User: The target is a glyoxalase/bleomycin resistance/extradiol dioxygenase family protein from Calditrichota.

Target sequence: MMVLIDEVLETCLYVNDIDVAEEFYSRLLNAAAYSRQGERHVFFRVGKTMLLLFNPDETGKPGSVPAHGARGPGHVAFTVSHARIDFWHARLRELDIEIEQEHDWPSGGKSIYFRDPFNNSLELATKDTWP

Starting minibinder: NEPMSIVAQINAVIGFLLMRMTSRAPEYAAALDRVEEELERIGPDAPEESLAIVRRFLEEQGYVLDEEERRLLEEIERLVAEHRREQ

Modelled complex:
Amino acid sequence: MMVLIDEVLETCLYVNDIDVAEEFYSRLLNAAAYSRQGERHVFFRVGKTMLLLFNPDETGKPGSVPAHGARGPGHVAFTVSHARIDFWHARLRELDIEIEQEHDWPSGGKSIYFRDPFNNSLELATKDTWP
Amino acid sequence: NEPMSIVAQINAVIGFLLMRMTSRAPEYAAALDRVEEELERIGPDAPEESLAIVRRFLEEQGYVLDEEERRLLEEIERLVAEHRREQ
């Protein structure tokens, strides 16, 4: 517990256009950005966790914190309840987001996969995906 | 992707209604959380009970629907009636 690492505080994805990222994720999350720094990043709160969207062209430069950056598609899964699976199927269609795959896990968990505009792999998953 | 079943359509429209209420009426957040818990408990295959849970929330809280929320509720009611005819 307190002697061990508790939980994942934040996760991130890399994007190459912060305006496009802000628009996409604010619609997906139905929330305004938590904060933004120009063309470097935009952040969103998702429950207790932070989702950080970084432009690696900017985060790779020397600055007040260590540089970082990755290229190519990343992956993040968001938790949704079983009661909301049908809603999210319809909501993604309303947002003009194509569903790439739906998956039923052996645990009884369900996942819906799709992409952001930067080809990052996004997933909506029920908690029992990881029993 | 296959077309949504009528039960899935009902669940989806309930979701849109709840999303709008959550955004428009943050003072009802605790009561809306309880609605979500009840819906999760009964599962996705009980559309008549799902509608009843939503209606009970509206009555117990004295929630005043706006025009779009009313449209969504009417759609849920229409779909539930259609579902019942197909039983």
């Amino acid at each position: 517990m307190m002697v061990l690492i508790d939980e994942v505080l934040e996760t991130c994805l890399y994007v190459n256009d912060i305006d496009v990222a802000e628009e996409f994720y604010s619609r997906l999350l139905n929330a305004a950005a938590y904060s933004r720094q120009g063309e470097r990043h935009v952040f969103f709160r998702v429950g207790k966790t932070m989702l950080l969207l970084f432009n690696p062209d900017e985060t790779g430069k020397p600055g007040s914190v260590p540089a970082h950056g990755a290229r190519g598609p990343g992956h993040v899964a968001f938790t949704v309840s079983h009661a909301r699976i049908d809603f999210w199927h319809a909501r993604l269609r309303e947002l003009d987001i194509e569903i790439e795959q739906e998956h039923d896990w052996p645990s009884g968990g369900k996942s819906i996969y799709f992409r952001d505009p930067f080809n990052n792999s996004l997933e909506l998953a029920t908690k029992d995906t990881w029993p | 992707n296959e077309p949504m079943s009528i039960v899935a359509q009902i669940n989806a429209v309930i979701g849109f209604l709840l999303m709008r209420m959550t955004s428009r009426a943050p003072e009802y957040a605790a009561a809306l959380d309880r609605v979500e818990e009840e819906l999760e408990r009964i599962g996705p295959d009980a559309p008549e009970e799902s509608l009843a849970i939503v209606r009970r929330f509206l009555e117990e809280q004295g929630y005043v629907l706006d025009e779009e929320e009313r449209r969504l509720l009417e759609e849920i009611e229409r779909l539930v009636a259609e579902h019942r005819r197909e039983q």

Expert: Every structure here, and every verdict on whether binding rises or falls, is computed rather than measured.

User: Binder Phe16 rests against target Phe87, Ala90, Arg91 and Glu94, and binder Met19 against target Asn30, Phe87 and Arg91. Would Phe16Trp/Met19Gln be a predicted upgrade?

Expert: No, a large downgrade, with no reliable binding pose. Tryptophan may be too bulky, or glutamine too polar beside target Phe87.

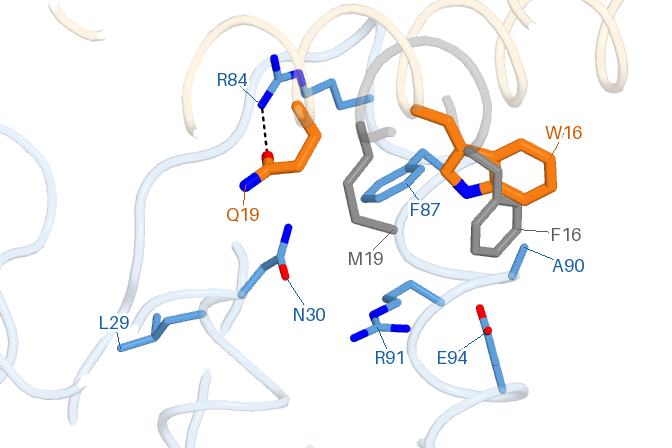
Phe16Trp/Met19Gln near target Asn30, Phe87 and Arg91, with old side chains gray, new ones orange and target residues blue. These views use one predicted model apiece and draw its polar contacts as dashes; the text goes by what most predictions agree on, which may be fewer bonds.

User: Binder Ala12 grazes target Asp86, Phe87 and Ala90, while binder Leu39 grazes target Ala83 and Arg84. Is predicted binding impaired by Ala12Leu/Leu39Val?

Expert: Yes, severely, and the placement becomes uncertain. Leucine may crowd the space alanine occupies, though valine, a poorer helix former, could also contribute.

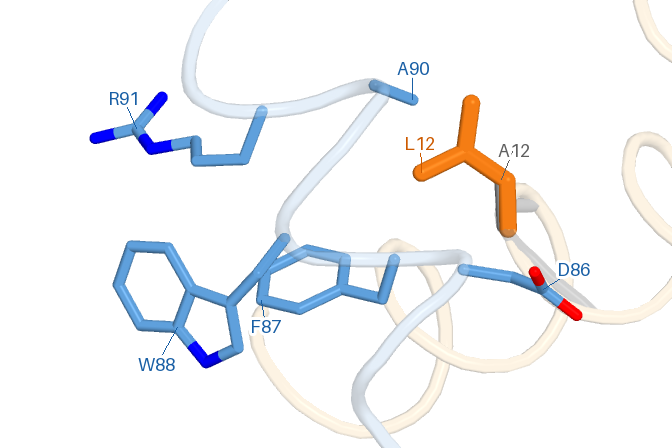
Ala12Leu overlaid on the parent's pose, near target Asp86, Phe87 and Ala90.

User: I need a binder at least as good as the parent. Leu39Gln/Glu40Asp replaces that same leucine and a glutamate that lies against target His82, hydrogen bonding to the backbone of His82 and Ala83. Does it clear that bar?

Expert: Yes, it is predicted to surpass it, and becomes the parent. Gln39 hydrogen bonds to target Arg84, while Asp40 keeps the His82 backbone bond and meets Ser81. An amide plausibly suits the arginine better than leucine does, but either change could supply the gain.

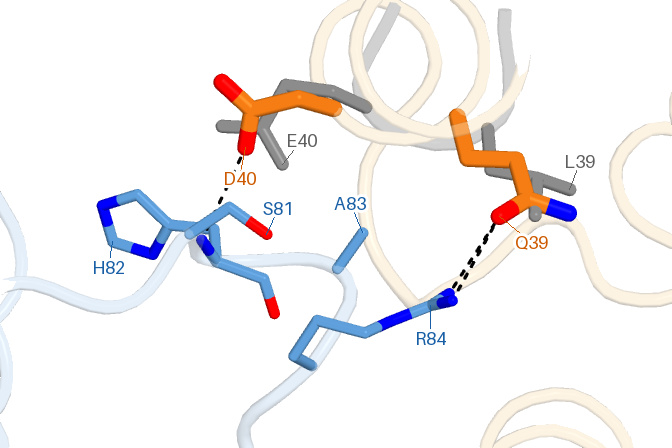
Leu39Gln/Glu40Asp beside target Ser81, His82, Ala83 and Arg84.

User: Binder Glu2 brushes target Arg93, and Ala12 sits lightly by target Asp86, Phe87 and Ala90. Does Glu2Gln/Ala12Met weaken predicted binding?

Expert: Yes, greatly. Gln2 makes no lasting contact. Met12 presses against target Phe87 and Ala90, but binder Met19 loses target Asn30. The larger side chain may displace the first helix, and removing a negative charge near Arg93 may also hurt.

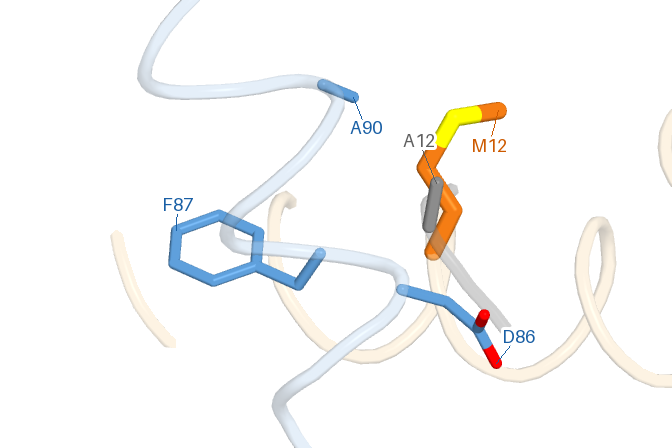
Ala12Met with target Asp86, Phe87 and Ala90.

User: Suppose someone swaps in Met4Pro/Gly15Phe. Binder Met4 skims target Asp86, and Gly15 skims target Arg84 and Phe87. Is that an expected upgrade?

Expert: No, a steep downgrade, without a dependable pose. Glycine lets a helix approach closely, so a ring there may collide with the target. Proline also constrains the binder's opening loop.

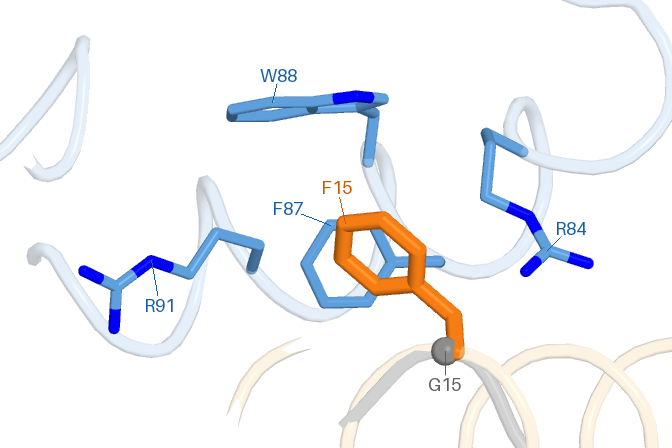
Gly15Phe superimposed on the parent's pose, near target Arg84 and Phe87.

User: Binder Met19 contacts target Asn30, Phe87 and Arg91, and Gln39 hydrogen bonds to target Arg84. Is modelled binding impaired by Met19Leu/Gln39Leu?

Expert: Yes, impaired. Leu19 keeps methionine's partners, whereas Leu39 only grazes target Ala83 and Arg84. The lost hydrogen bond is the likeliest cause, although leucine could also fit less well at 19.

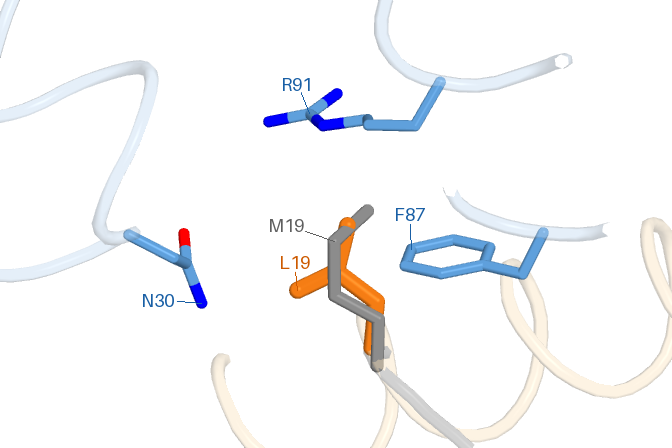
Met19Leu against target Asn30, Phe87 and Arg91.

User: Binder Gly15 lightly touches target Arg84 and Phe87, and Leu18 just reaches Arg84. Is Gly15Ala/Leu18Ile predicted to at least match the parent?

Expert: No, it falls far short, and no trustworthy pose emerges. Both replacements for Gly15 have fared badly, suggesting that even a methyl group is too much, though isoleucine's branching may share the blame.

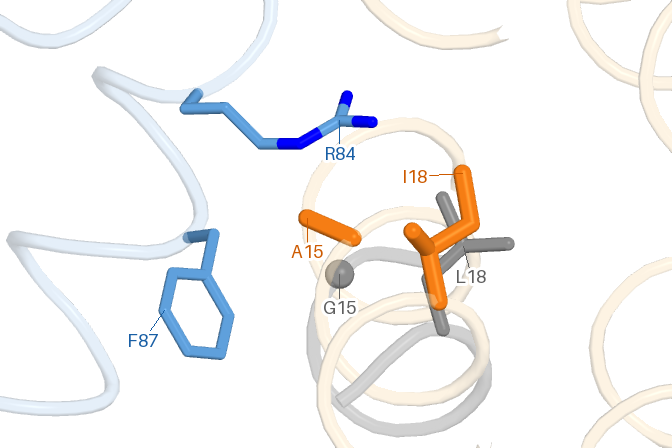
Gly15Ala/Leu18Ile near target Arg84 and Phe87.

User: Binder Val7 brushes target Asp86, while Arg55, on the third helix, has no steady partner on the target. Does Val7Asp/Arg55Leu weaken computed binding?

Expert: No, it strengthens it, and this variant is the new parent. Neither new residue holds a target contact, so the contacts don't explain the gain. Both changes make the binder more negative, which might suit this arginine-bearing patch.

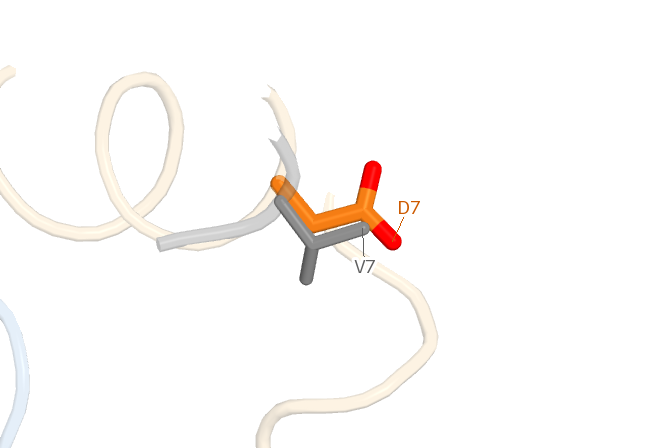
Val7Asp, with no target residue close enough to draw.

User: Consider Phe16Glu/Met19Asp, at the binder residues covering target Phe87 and Arg91, with Phe16 also reaching Ala90 and Glu94, and Met19 reaching Asn30. Would that be a predicted upgrade?

Expert: No, a major downgrade, with no convincing pose. Although target Arg91 is positive, carboxylates probably cannot replace the nonpolar cover over Phe87, and Glu16 could be repelled by target Glu94.

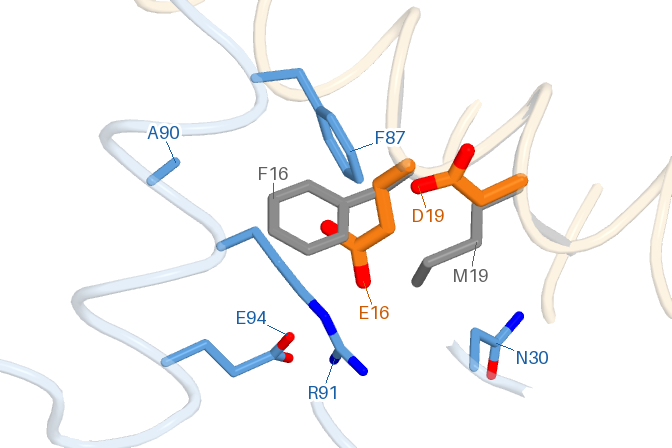
Phe16Glu/Met19Asp laid onto the parent's pose, near target Phe87, Arg91 and Glu94.

User: Binder Asn11 sits against target Asp86 and hydrogen bonds to it, while Glu36 now only skims target Ser81 and Arg84. Is predicted binding impaired by Asn11His/Glu36Arg?

Expert: Yes, heavily, leaving the pose unresolved. Histidine may not reproduce asparagine's bonding geometry, and Arg36 would bring positive charge toward target Arg84.

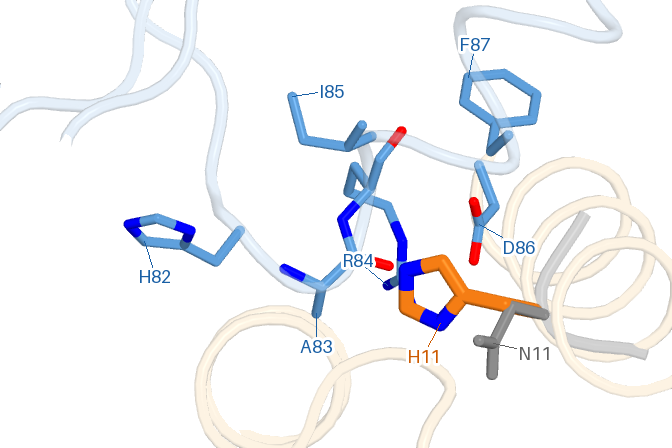
Asn11His overlaid on the parent's pose, near target Ala83, Asp86 and Phe87.

User: Neither Glu2 nor Ile14 of the binder holds a steady target contact in this parent. Is Glu2Ser/Ile14Lys expected to be at least as good?

Expert: No, it falls well below, with no credible pose. Lost contacts don't explain this. Lysine might be repelled by nearby target Arg84, or removing isoleucine might loosen the binder's fold.

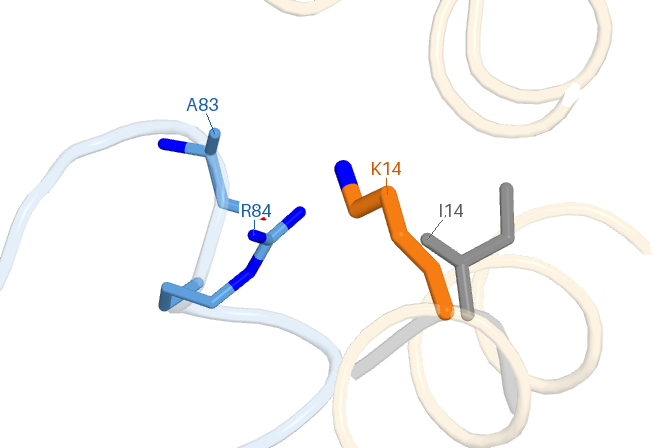
Ile14Lys placed on the parent's pose, near target Ala83 and Arg84.

User: Binder Phe16 spans target Phe87, Ala90, Arg91 and Glu94, and Leu18 grazes target Arg84. Does Phe16Val/Leu18Asp weaken modelled binding?

Expert: Yes, drastically, and the binder has no reliable placement. Valine is probably too short to cover that surface, and both new residues favor helices less than those they replace.

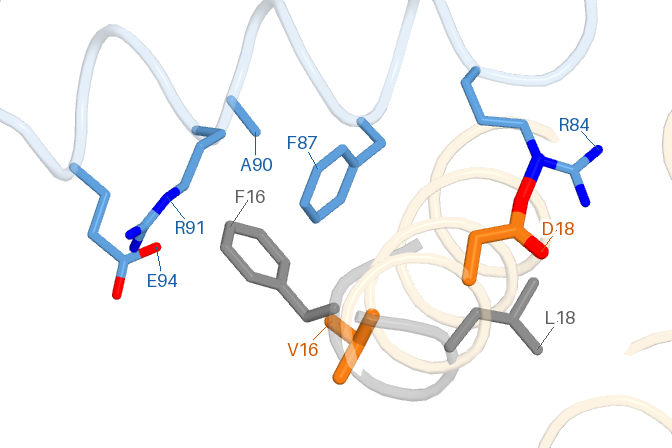
Phe16Val/Leu18Asp near target Arg84, Phe87, Ala90 and Arg91.

User: Suppose Asn11Arg/Phe16Glu replaces the binder's hydrogen bond donor to target Asp86 and its ring over Phe87 and Ala90. Is that an upgrade in the predictions?

Expert: No, a large downgrade, lacking a dependable pose. Arginine could in principle pair with target Asp86, but may be too long here. Losing the ring could also be enough, so the cause stays open.

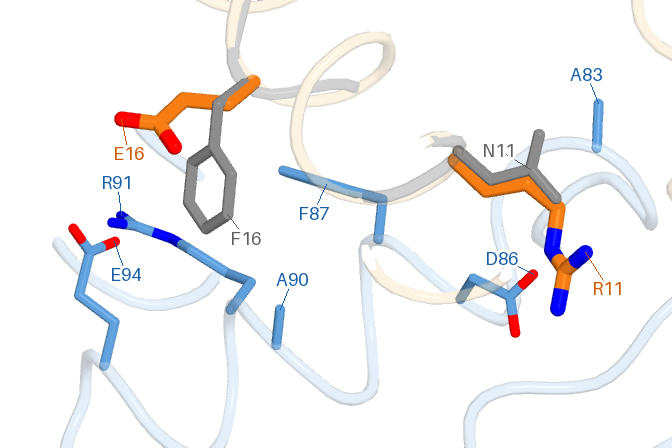
Asn11Arg/Phe16Glu superimposed on the parent's pose, near target Asp86, Phe87 and Glu94.

User: Binder Met19 lies against target Asn30, Phe87 and Arg91, and Asp40 hydrogen bonds to target Ser81 in this parent. Is computed binding impaired by Met19Glu/Asp40Asn?

Expert: Yes, badly, and the pose is uncertain. Glutamine, aspartate and glutamate at 19 have all accompanied large losses, suggesting a need for nonpolar contact. Neutralizing Asp40 may add to the cost.

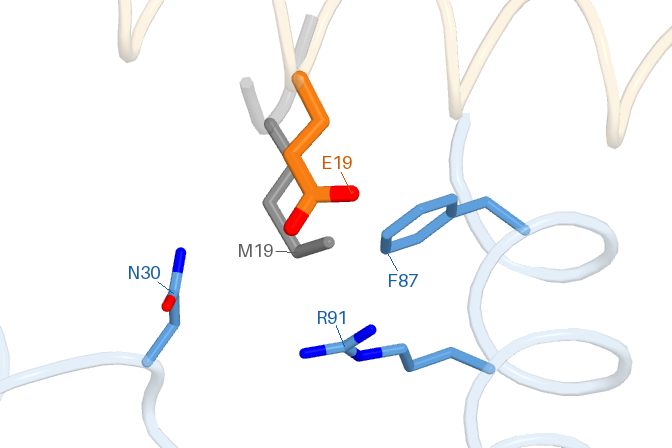
Met19Glu near target Asn30, Phe87 and Arg91.

User: Binder Ala8 sits against target Asp86, and Glu36 brushes target Ser81 and Arg84. I need to match the parent or better. Is Ala8Leu/Glu36Asp predicted to manage that?

Expert: No, it misses by a wide margin. Asp36 forms a salt bridge with target Arg84 and Leu8 still meets Asp86, but binder Met4 loses its contact with Asp86. Leucine's bulk may disturb that close fit.

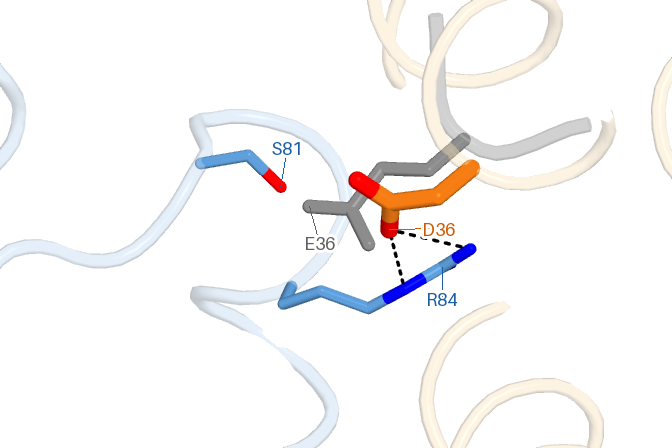
Glu36Asp beside target Ser81 and Arg84.

User: Binder Ala29 has no steady target contact, and Glu36 again starts with a light touch on target Ser81 and Arg84. Does Ala29Arg/Glu36Asp weaken predicted binding?

Expert: No, it strengthens it, and both changes carry forward. Asp36 again forms the salt bridge with target Arg84, while Arg29 finds no lasting partner. The shorter acid probably presents its charge better, though Arg29 could help indirectly. This also points to Leu8 as the previous variant's problem.

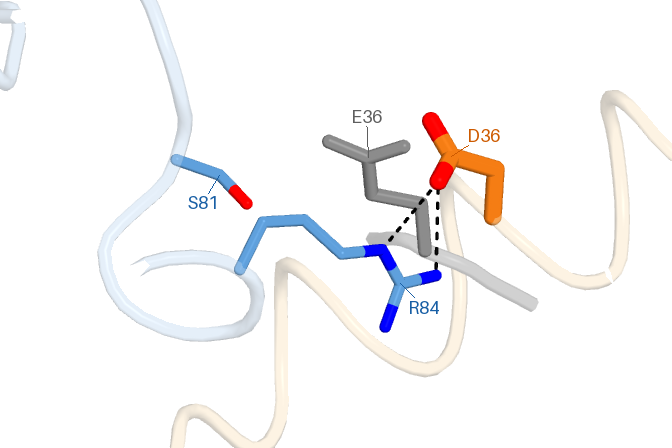
Glu36Asp with target Ser81 and Arg84.

User: Binder Met4 now rests on target Asp86, and Asp40 on target Ser81. Would Met4Lys/Asp40Phe be an expected upgrade?

Expert: No, a sharp downgrade. Phe40 still contacts target Ser81, but Lys4 lands near the like charge of target Arg93. That repulsion is a plausible cause, as is losing a small polar side chain at 40.

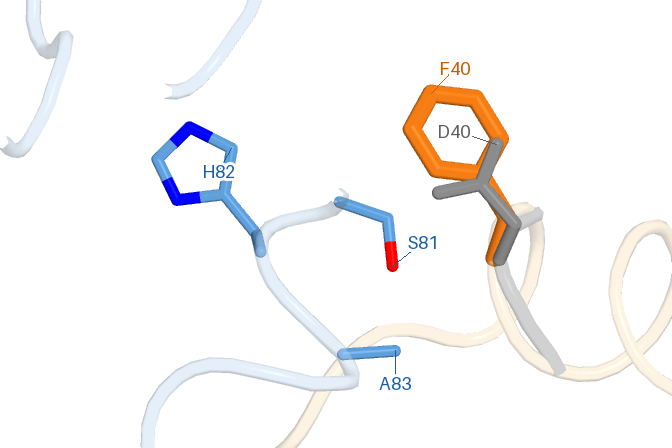
Asp40Phe near target Ser81, His82 and Ala83.

User: Binder Met4 contacts target Asp86, and Phe16 covers target Phe87, Ala90, Arg91 and Glu94. Is predicted binding impaired by Met4Leu/Phe16Val?

Expert: Yes, greatly. Leu4 holds no steady contact, and Val16 retains only target Phe87. Binder Asp36 gains a hydrogen bond to target Ser81, which apparently cannot make up for the lost packing.

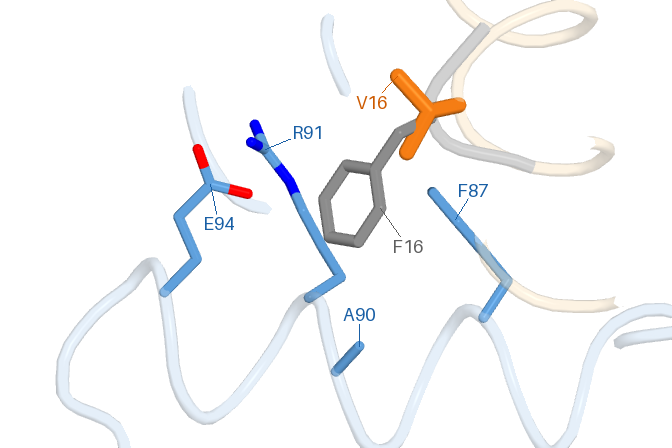
Phe16Val near target Phe87, Ala90, Arg91 and Glu94.

User: Which design is best overall, and what does this target want?

Expert: The best carries Val7Asp/Ala29Arg/Glu36Asp/Leu39Gln/Glu40Asp/Arg55Leu. It is predicted to bind far better than the start, with a confidently modelled interface.

Final sequence: NEPMSIDAQINAVIGFLLMRMTSRAPEYRAALDRVDEEQDRIGPDAPEESLAIVLRFLEEQGYVLDEEERRLLEEIERLVAEHRREQ

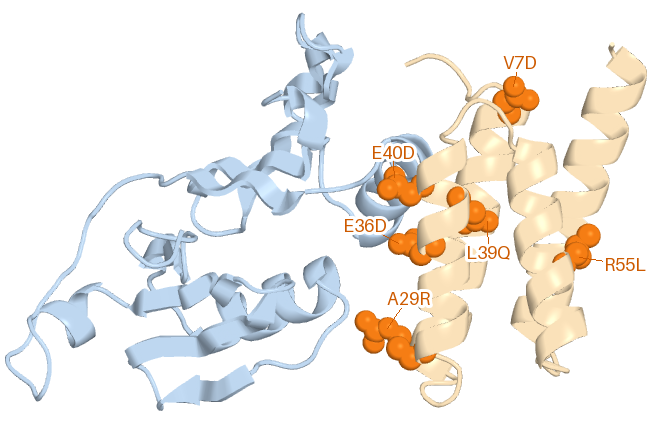
The final complex, with the target pale blue, the binder pale orange and side chains that differ from the start as orange spheres.

Because the changes come in pairs, individual preferences are inferences. On the binder's first helix, the predictions favor Phe16 and a nonpolar residue at 19, preferably methionine, over the target surface around Phe87 and Arg91. They favor small residues at Ala8, Ala12 and Gly15, where the helix appears to need close approach. Binder Asn11 hydrogen bonds to target Asp86, with Met4 packing alongside, and binder Ser23 hydrogen bonds to target Asn30.

On the second helix, the predictions favor polar partners: Asp36 and Gln39 for target Arg84, and Asp40 beside target Ser81. Binder Pro44, in the following loop, rests on target His82.

They disfavor extra bulk at binder positions 8, 12 and 15, replacing Phe16, polar residues at 19, and new positive charges close to target Arg84 or Arg93.